User: The target is the ribonuclease P protein component from Chloroflexota.

Target sequence: MLNRKFRLTRSNDFQRVKQKGTSFAHPIMILIKLPNPDPLLRIGISAGRTVGNAVLRNRAKRRMRASLKGFIPQLQIGWDLVFLARKPITDATYTELIGAEKQLLERAGLFKHENESSSG

Starting nanobody: EVQLVESGGGLVQPGRSLTLSCAASGFTAGTYLEGWYRQAPGKQRELVAAIYSTITYYADSVKGRFTISRDNAKNSIYLQMNSLRPEDTALYYCAKQRVYETPDTIKLLLPYWGQGTQVTVSS

Model: Every structure and effect on binding here is computed rather than measured.

User: With each chain numbered sequentially, the first step is the binder swap D104S. What happens?

Model: D104, in CDR3, forms salt bridges with target R10 and K61 and a backbone hydrogen bond with target I45. The swap scores level with the start, which remains the incumbent. Serine keeps the backbone bond and hydrogen-bonds to R10, so the negative charge appears dispensable.

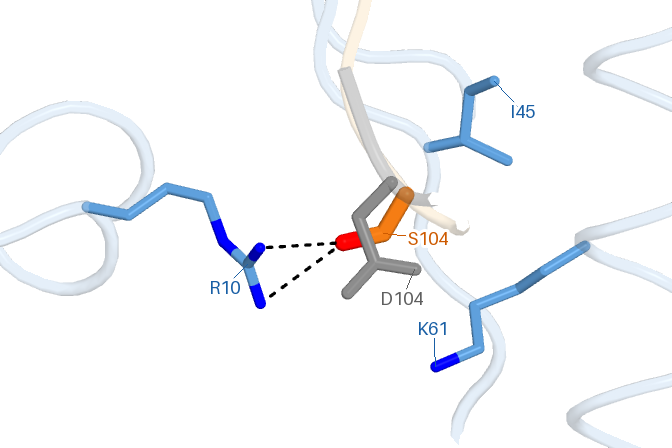
D104S, with the old side chain in gray, the new one in orange, and target R10, I45 and K61 in blue. Here and below, any dashes link polar atoms that lie close in one sampled model; the description keeps to bonds found in a majority of the models.

User: What about Y52L, in CDR2?

Model: Y52 lies against target K69 and I72, both in helical structure. Predicted binding is weaker with leucine, and the swap is dropped. Leucine only grazes K69, although binder E101 now packs there. The shorter side chain probably cannot cover the surface the ring does.

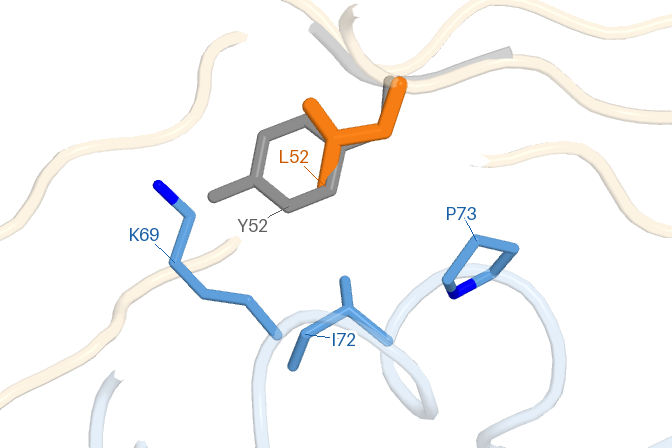
Y52L beside target K69, I72 and P73.

User: How does L108I fare?

Model: L108, in CDR3, pairs its backbone with the target strand at L41 and packs against target L41 and I72. The variant scores above the start and becomes the incumbent. Isoleucine retains those contacts, and binder L109 now meets target L40. Beta-branched residues favor extended backbones, which may steady the strand pairing.

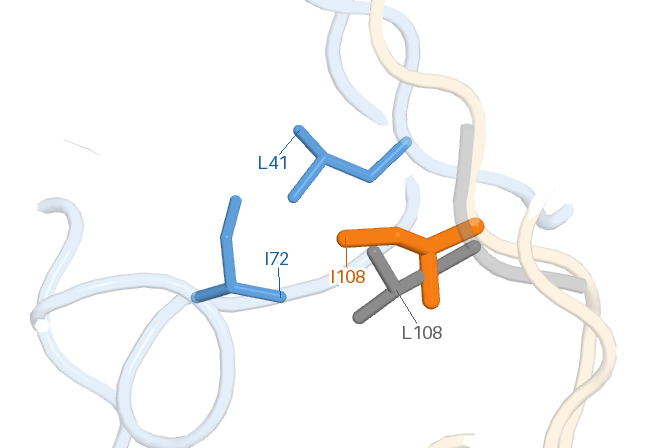
L108I with target L41 and I72.

User: What does P103L do on that background?

Model: The backbone of P103, in CDR3, hydrogen-bonds to target R65. Predicted binding is about the same, so proline stays. Leucine preserves the bond and reaches target K61 and R62, but touching these flexible, charged side chains seems to add little.

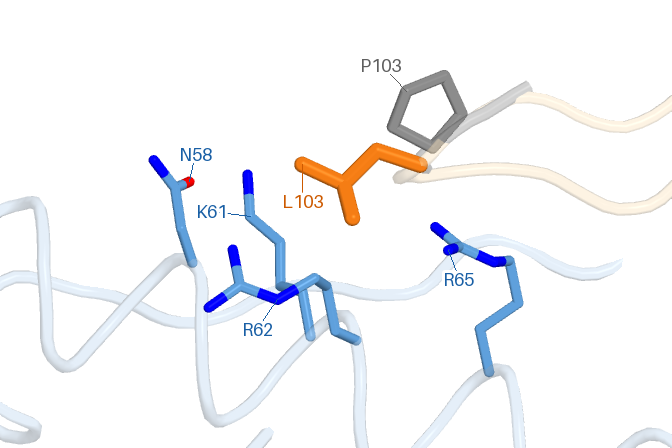
P103L near target N58, K61, R62 and R65.

User: And Y52I?

Model: This replaces the ring resting on target K69 and I72. It scores far below the incumbent. Isoleucine only brushes target P73, and binder L109 loses target L40. Being hydrophobic is apparently not enough here without tyrosine's reach and flat face.

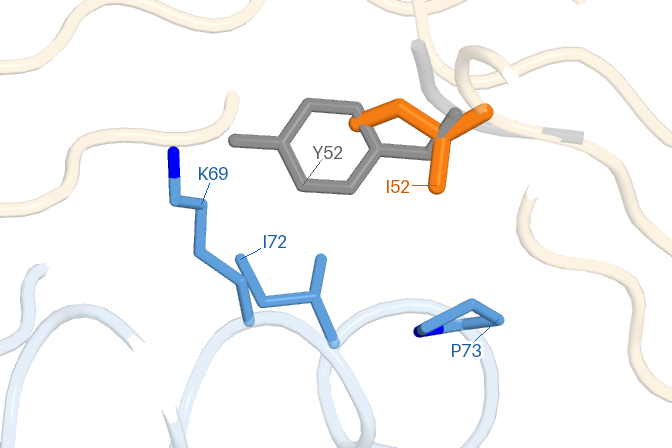
Y52I alongside target K69, I72 and P73.

User: What comes of A50I, also in CDR2?

Model: The methyl group of A50 sits against target P73. With isoleucine, predicted binding is much weaker. The new residue still touches P73, but the binder shifts on the target and its L33 loses contact with that proline. This suggests there is too little room for a larger, branched side chain.

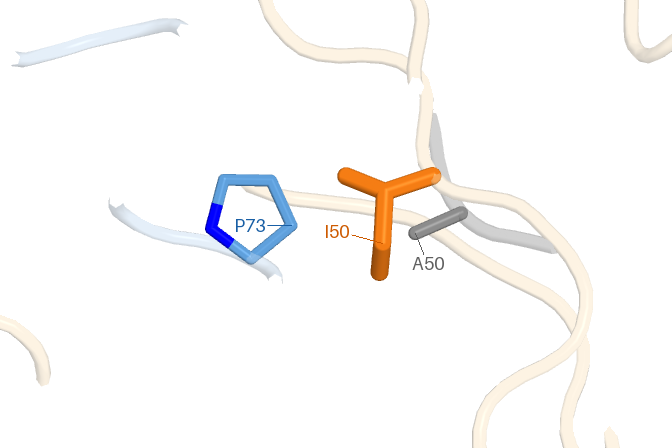
A50I with target P73.

User: How does A50M compare with the incumbent?

Model: It changes the same alanine facing target P73, and it scores below the incumbent. Methionine maintains the contact. Its bulk is probably unwelcome too, though a flexible, unbranched chain may be easier to accommodate than isoleucine.

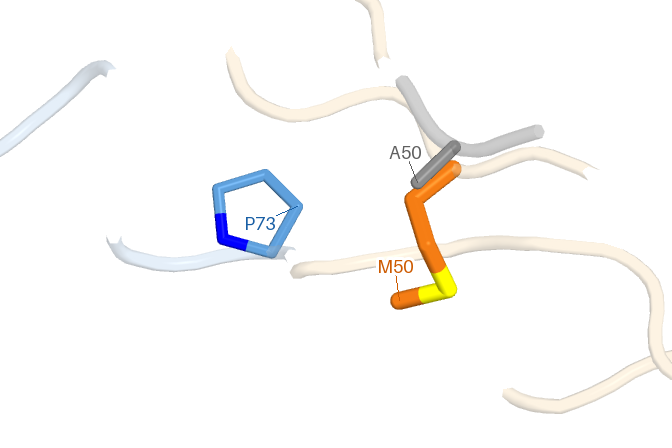
A50M next to target P73.

User: What is the effect of E101R?

Model: E101, in CDR3, makes a salt bridge with target K69. Reversing the charge gives weaker predicted binding. Arginine hydrogen-bonds to the backbone of target R65, but brings its positive charge close to both R65 and K69, so repulsion is a likely cause. Binder Y57 also loses target P73, and binder P103 loses its bond to R65.

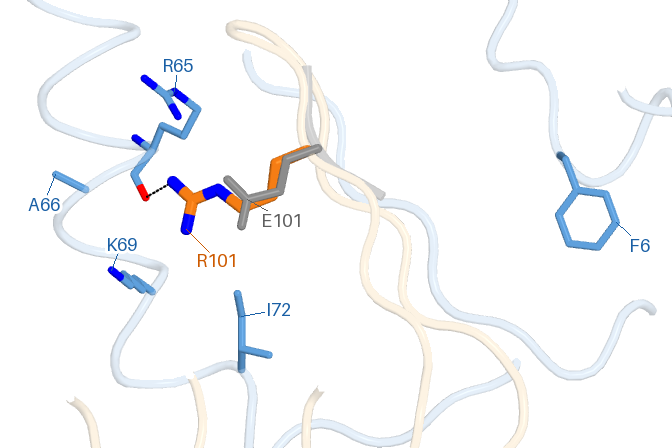
E101R among target F6, R65, A66, K69 and I72.

User: What about T31S, in CDR1?

Model: T31 has no lasting contact with the target. The variant scores about even with the incumbent and is not kept. Serine makes no steady contact either, which is presumably why losing a methyl group goes unnoticed.

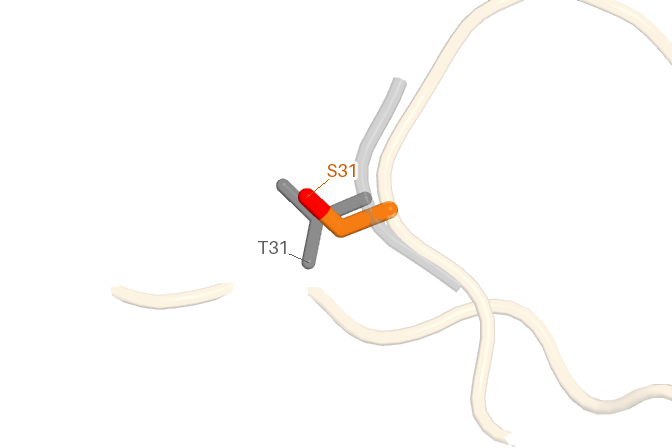
T31S, with no target residue near enough to draw.

User: Where does Y100E land?

Model: Y100, in CDR3, leans on target F6. Predicted binding is weaker after the swap. Glutamate finds no stable partner, and binder L109 comes away from target L40. A charged group is probably a poor substitute for a ring beside phenylalanine.

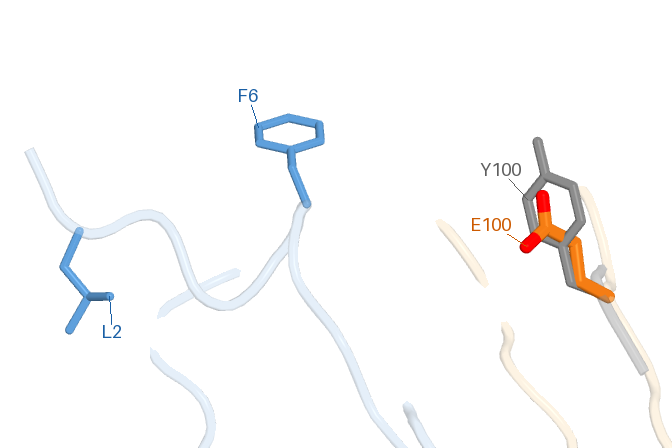
Y100E near target L2 and F6.

User: And A50Y?

Model: The original alanine again contacts target P73. Tyrosine scores far below it. The ring touches P73, while the contact between binder L109 and target L40 disappears. Isoleucine, methionine and tyrosine all fall short of alanine, which points to a size limit.

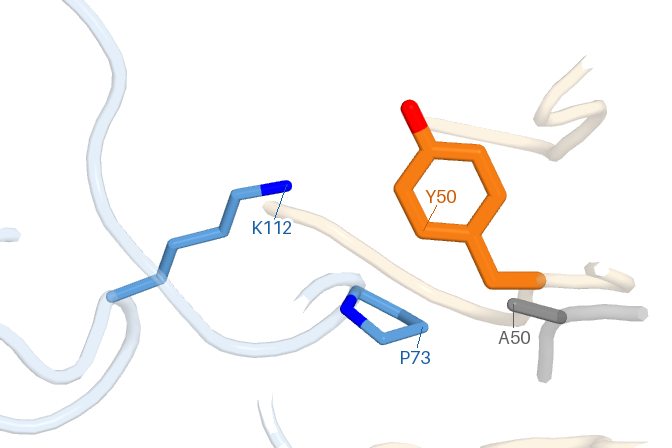
A50Y with target P73 and K112.

User: What happens with K107I?

Model: K107, in CDR3, lies along R42 of the target strand. Predicted binding is stronger, making K107I/L108I the incumbent. Isoleucine still packs against R42, and binder framework residues K43, Q44 and E46 pick up contacts with target N115. Removing a positive charge beside arginine may help, as may a side chain that suits a strand.

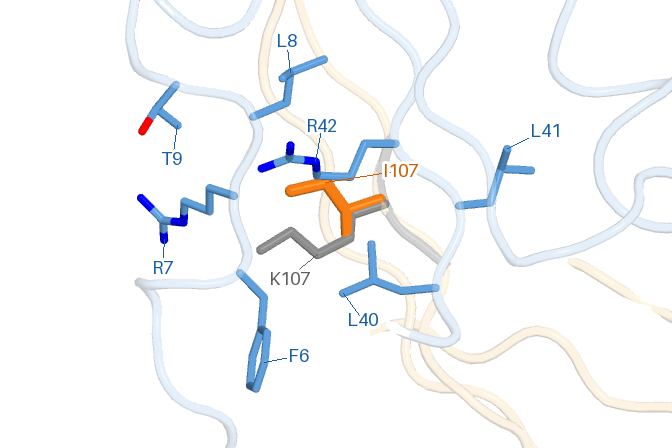
K107I amid target residues including F6, L8, L40 and R42.

User: How does Y52T do from there?

Model: Y52 still covers target K69 and I72. The threonine variant scores far below the incumbent. Threonine has no steady target contact, and binder E46, L47 and I55 lose contacts with target N115, K112 and G70, respectively. As with leucine and isoleucine, the missing ring is the likely explanation.

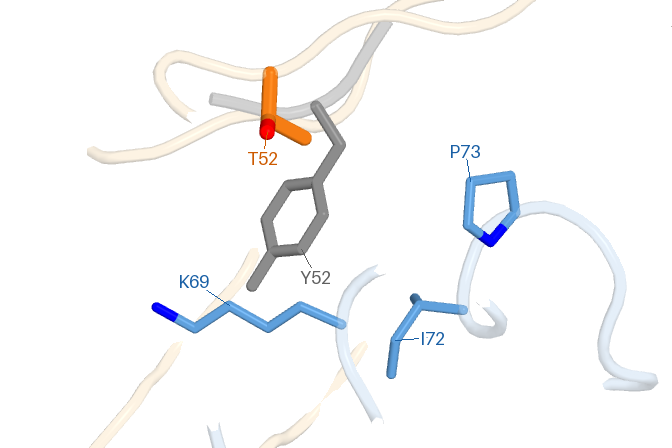
Y52T beside target K69, I72 and P73.

User: What does I107R give?

Model: Binder I107 rests against target R42. With arginine, predicted binding is weaker, so isoleucine stays. The R42 contact survives, but the framework contacts with target N115 vanish. Both lysine and arginine trail isoleucine, consistent with positive charge being unfavorable here.

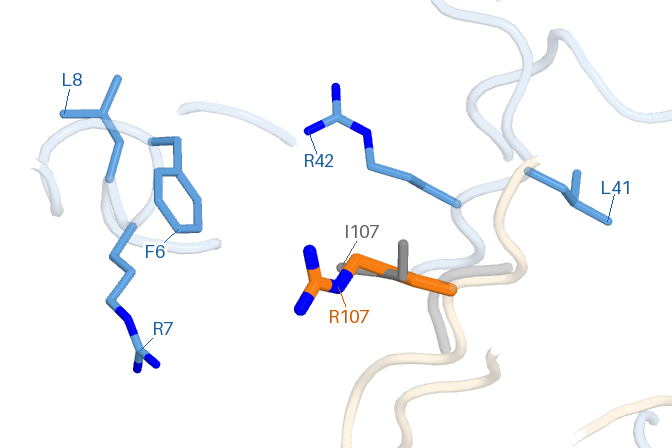
I107R near target F6, R7, L8, L41 and R42.

User: What about P103G?

Model: In the incumbent, P103 only skims target R65. Predicted binding is essentially unchanged, and proline is retained. The glycine backbone hydrogen-bonds to R65, binder D104 gains packing with target K61, and binder L47 loses target K112. Since leucine is also neutral, this side chain seems to matter little.

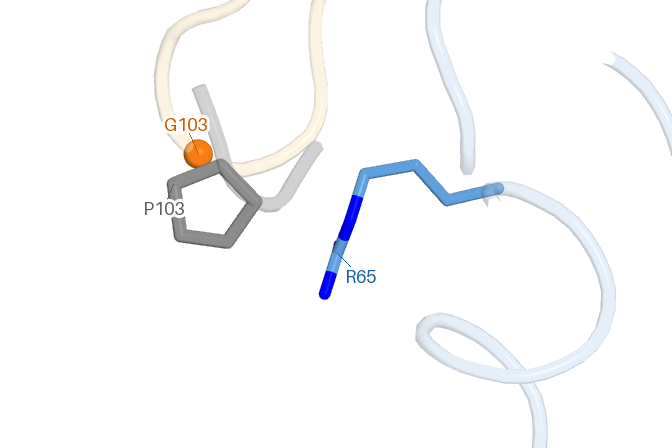
P103G with target R65.

User: How does L110A turn out?

Model: L110, in CDR3, touches target P39 and shares a backbone hydrogen bond with it. Alanine scores above the incumbent and is carried forward. Both interactions persist, so the contacts do not explain the gain. Possibly the smaller residue fits more easily against this target loop.

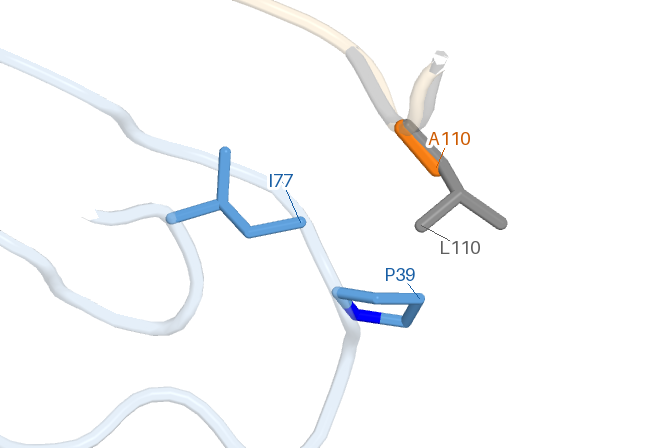
L110A beside target P39 and I77.

User: And L33I, in CDR1?

Model: L33 packs against target P73. The swap scores on a par with the incumbent, which stands. Isoleucine touches target I72 as well as P73, and binder Y52 gains contact with P73 while binder A50 and Y57 lose it. The packing seems to be redistributed with no net benefit.

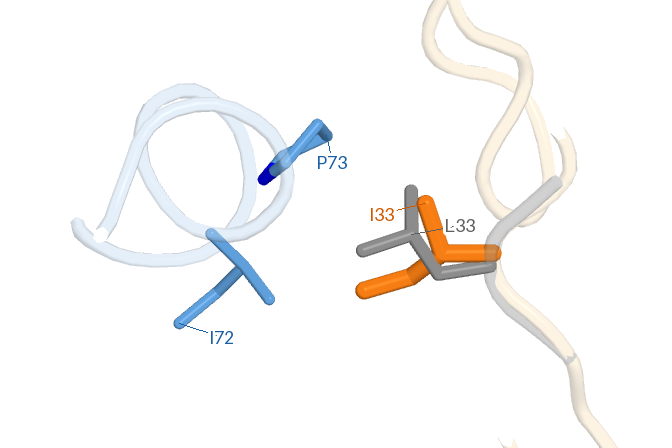
L33I with target I72 and P73.

User: Which design ranks highest overall?

Model: It is K107I/L108I/L110A, with a confidently modelled interface and much stronger predicted binding than the start.

Final sequence: EVQLVESGGGLVQPGRSLTLSCAASGFTAGTYLEGWYRQAPGKQRELVAAIYSTITYYADSVKGRFTISRDNAKNSIYLQMNSLRPEDTALYYCAKQRVYETPDTIIILAPYWGQGTQVTVSS

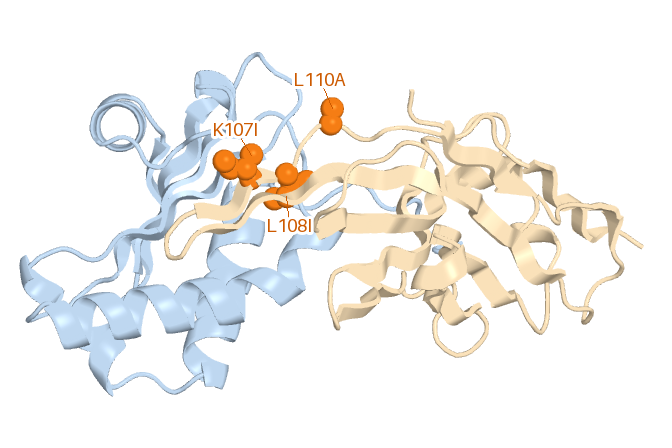
The whole final complex, with the target in pale blue, the binder in pale orange and the K107I/L108I/L110A side chains as orange spheres.

User: So what does this target want from a binder?

Model: The predictions favor a CDR3 that runs along the target's strand, with the backbones of binder positions 104, 106, 108 and 110 bonded to target I45, I43, L41 and P39. Along that stretch they prefer isoleucine at 107, against target F6 and R42, isoleucine at 108, against target L41 and I72, and alanine over leucine at 110.

On the helical patch from target R65 to P73, they favor the binder's aromatic Y52, small A50 and acidic E101. Binder Y100, near target L2 and F6, is preferred to glutamate. Binder positions 31, 33, 103 and 104 tolerate the swaps tried.

The changes to avoid, as modelled, are extra bulk at binder position 50, smaller nonaromatic residues at 52, an acid at 100, and positive charge at 101 or 107, where the target is already positive.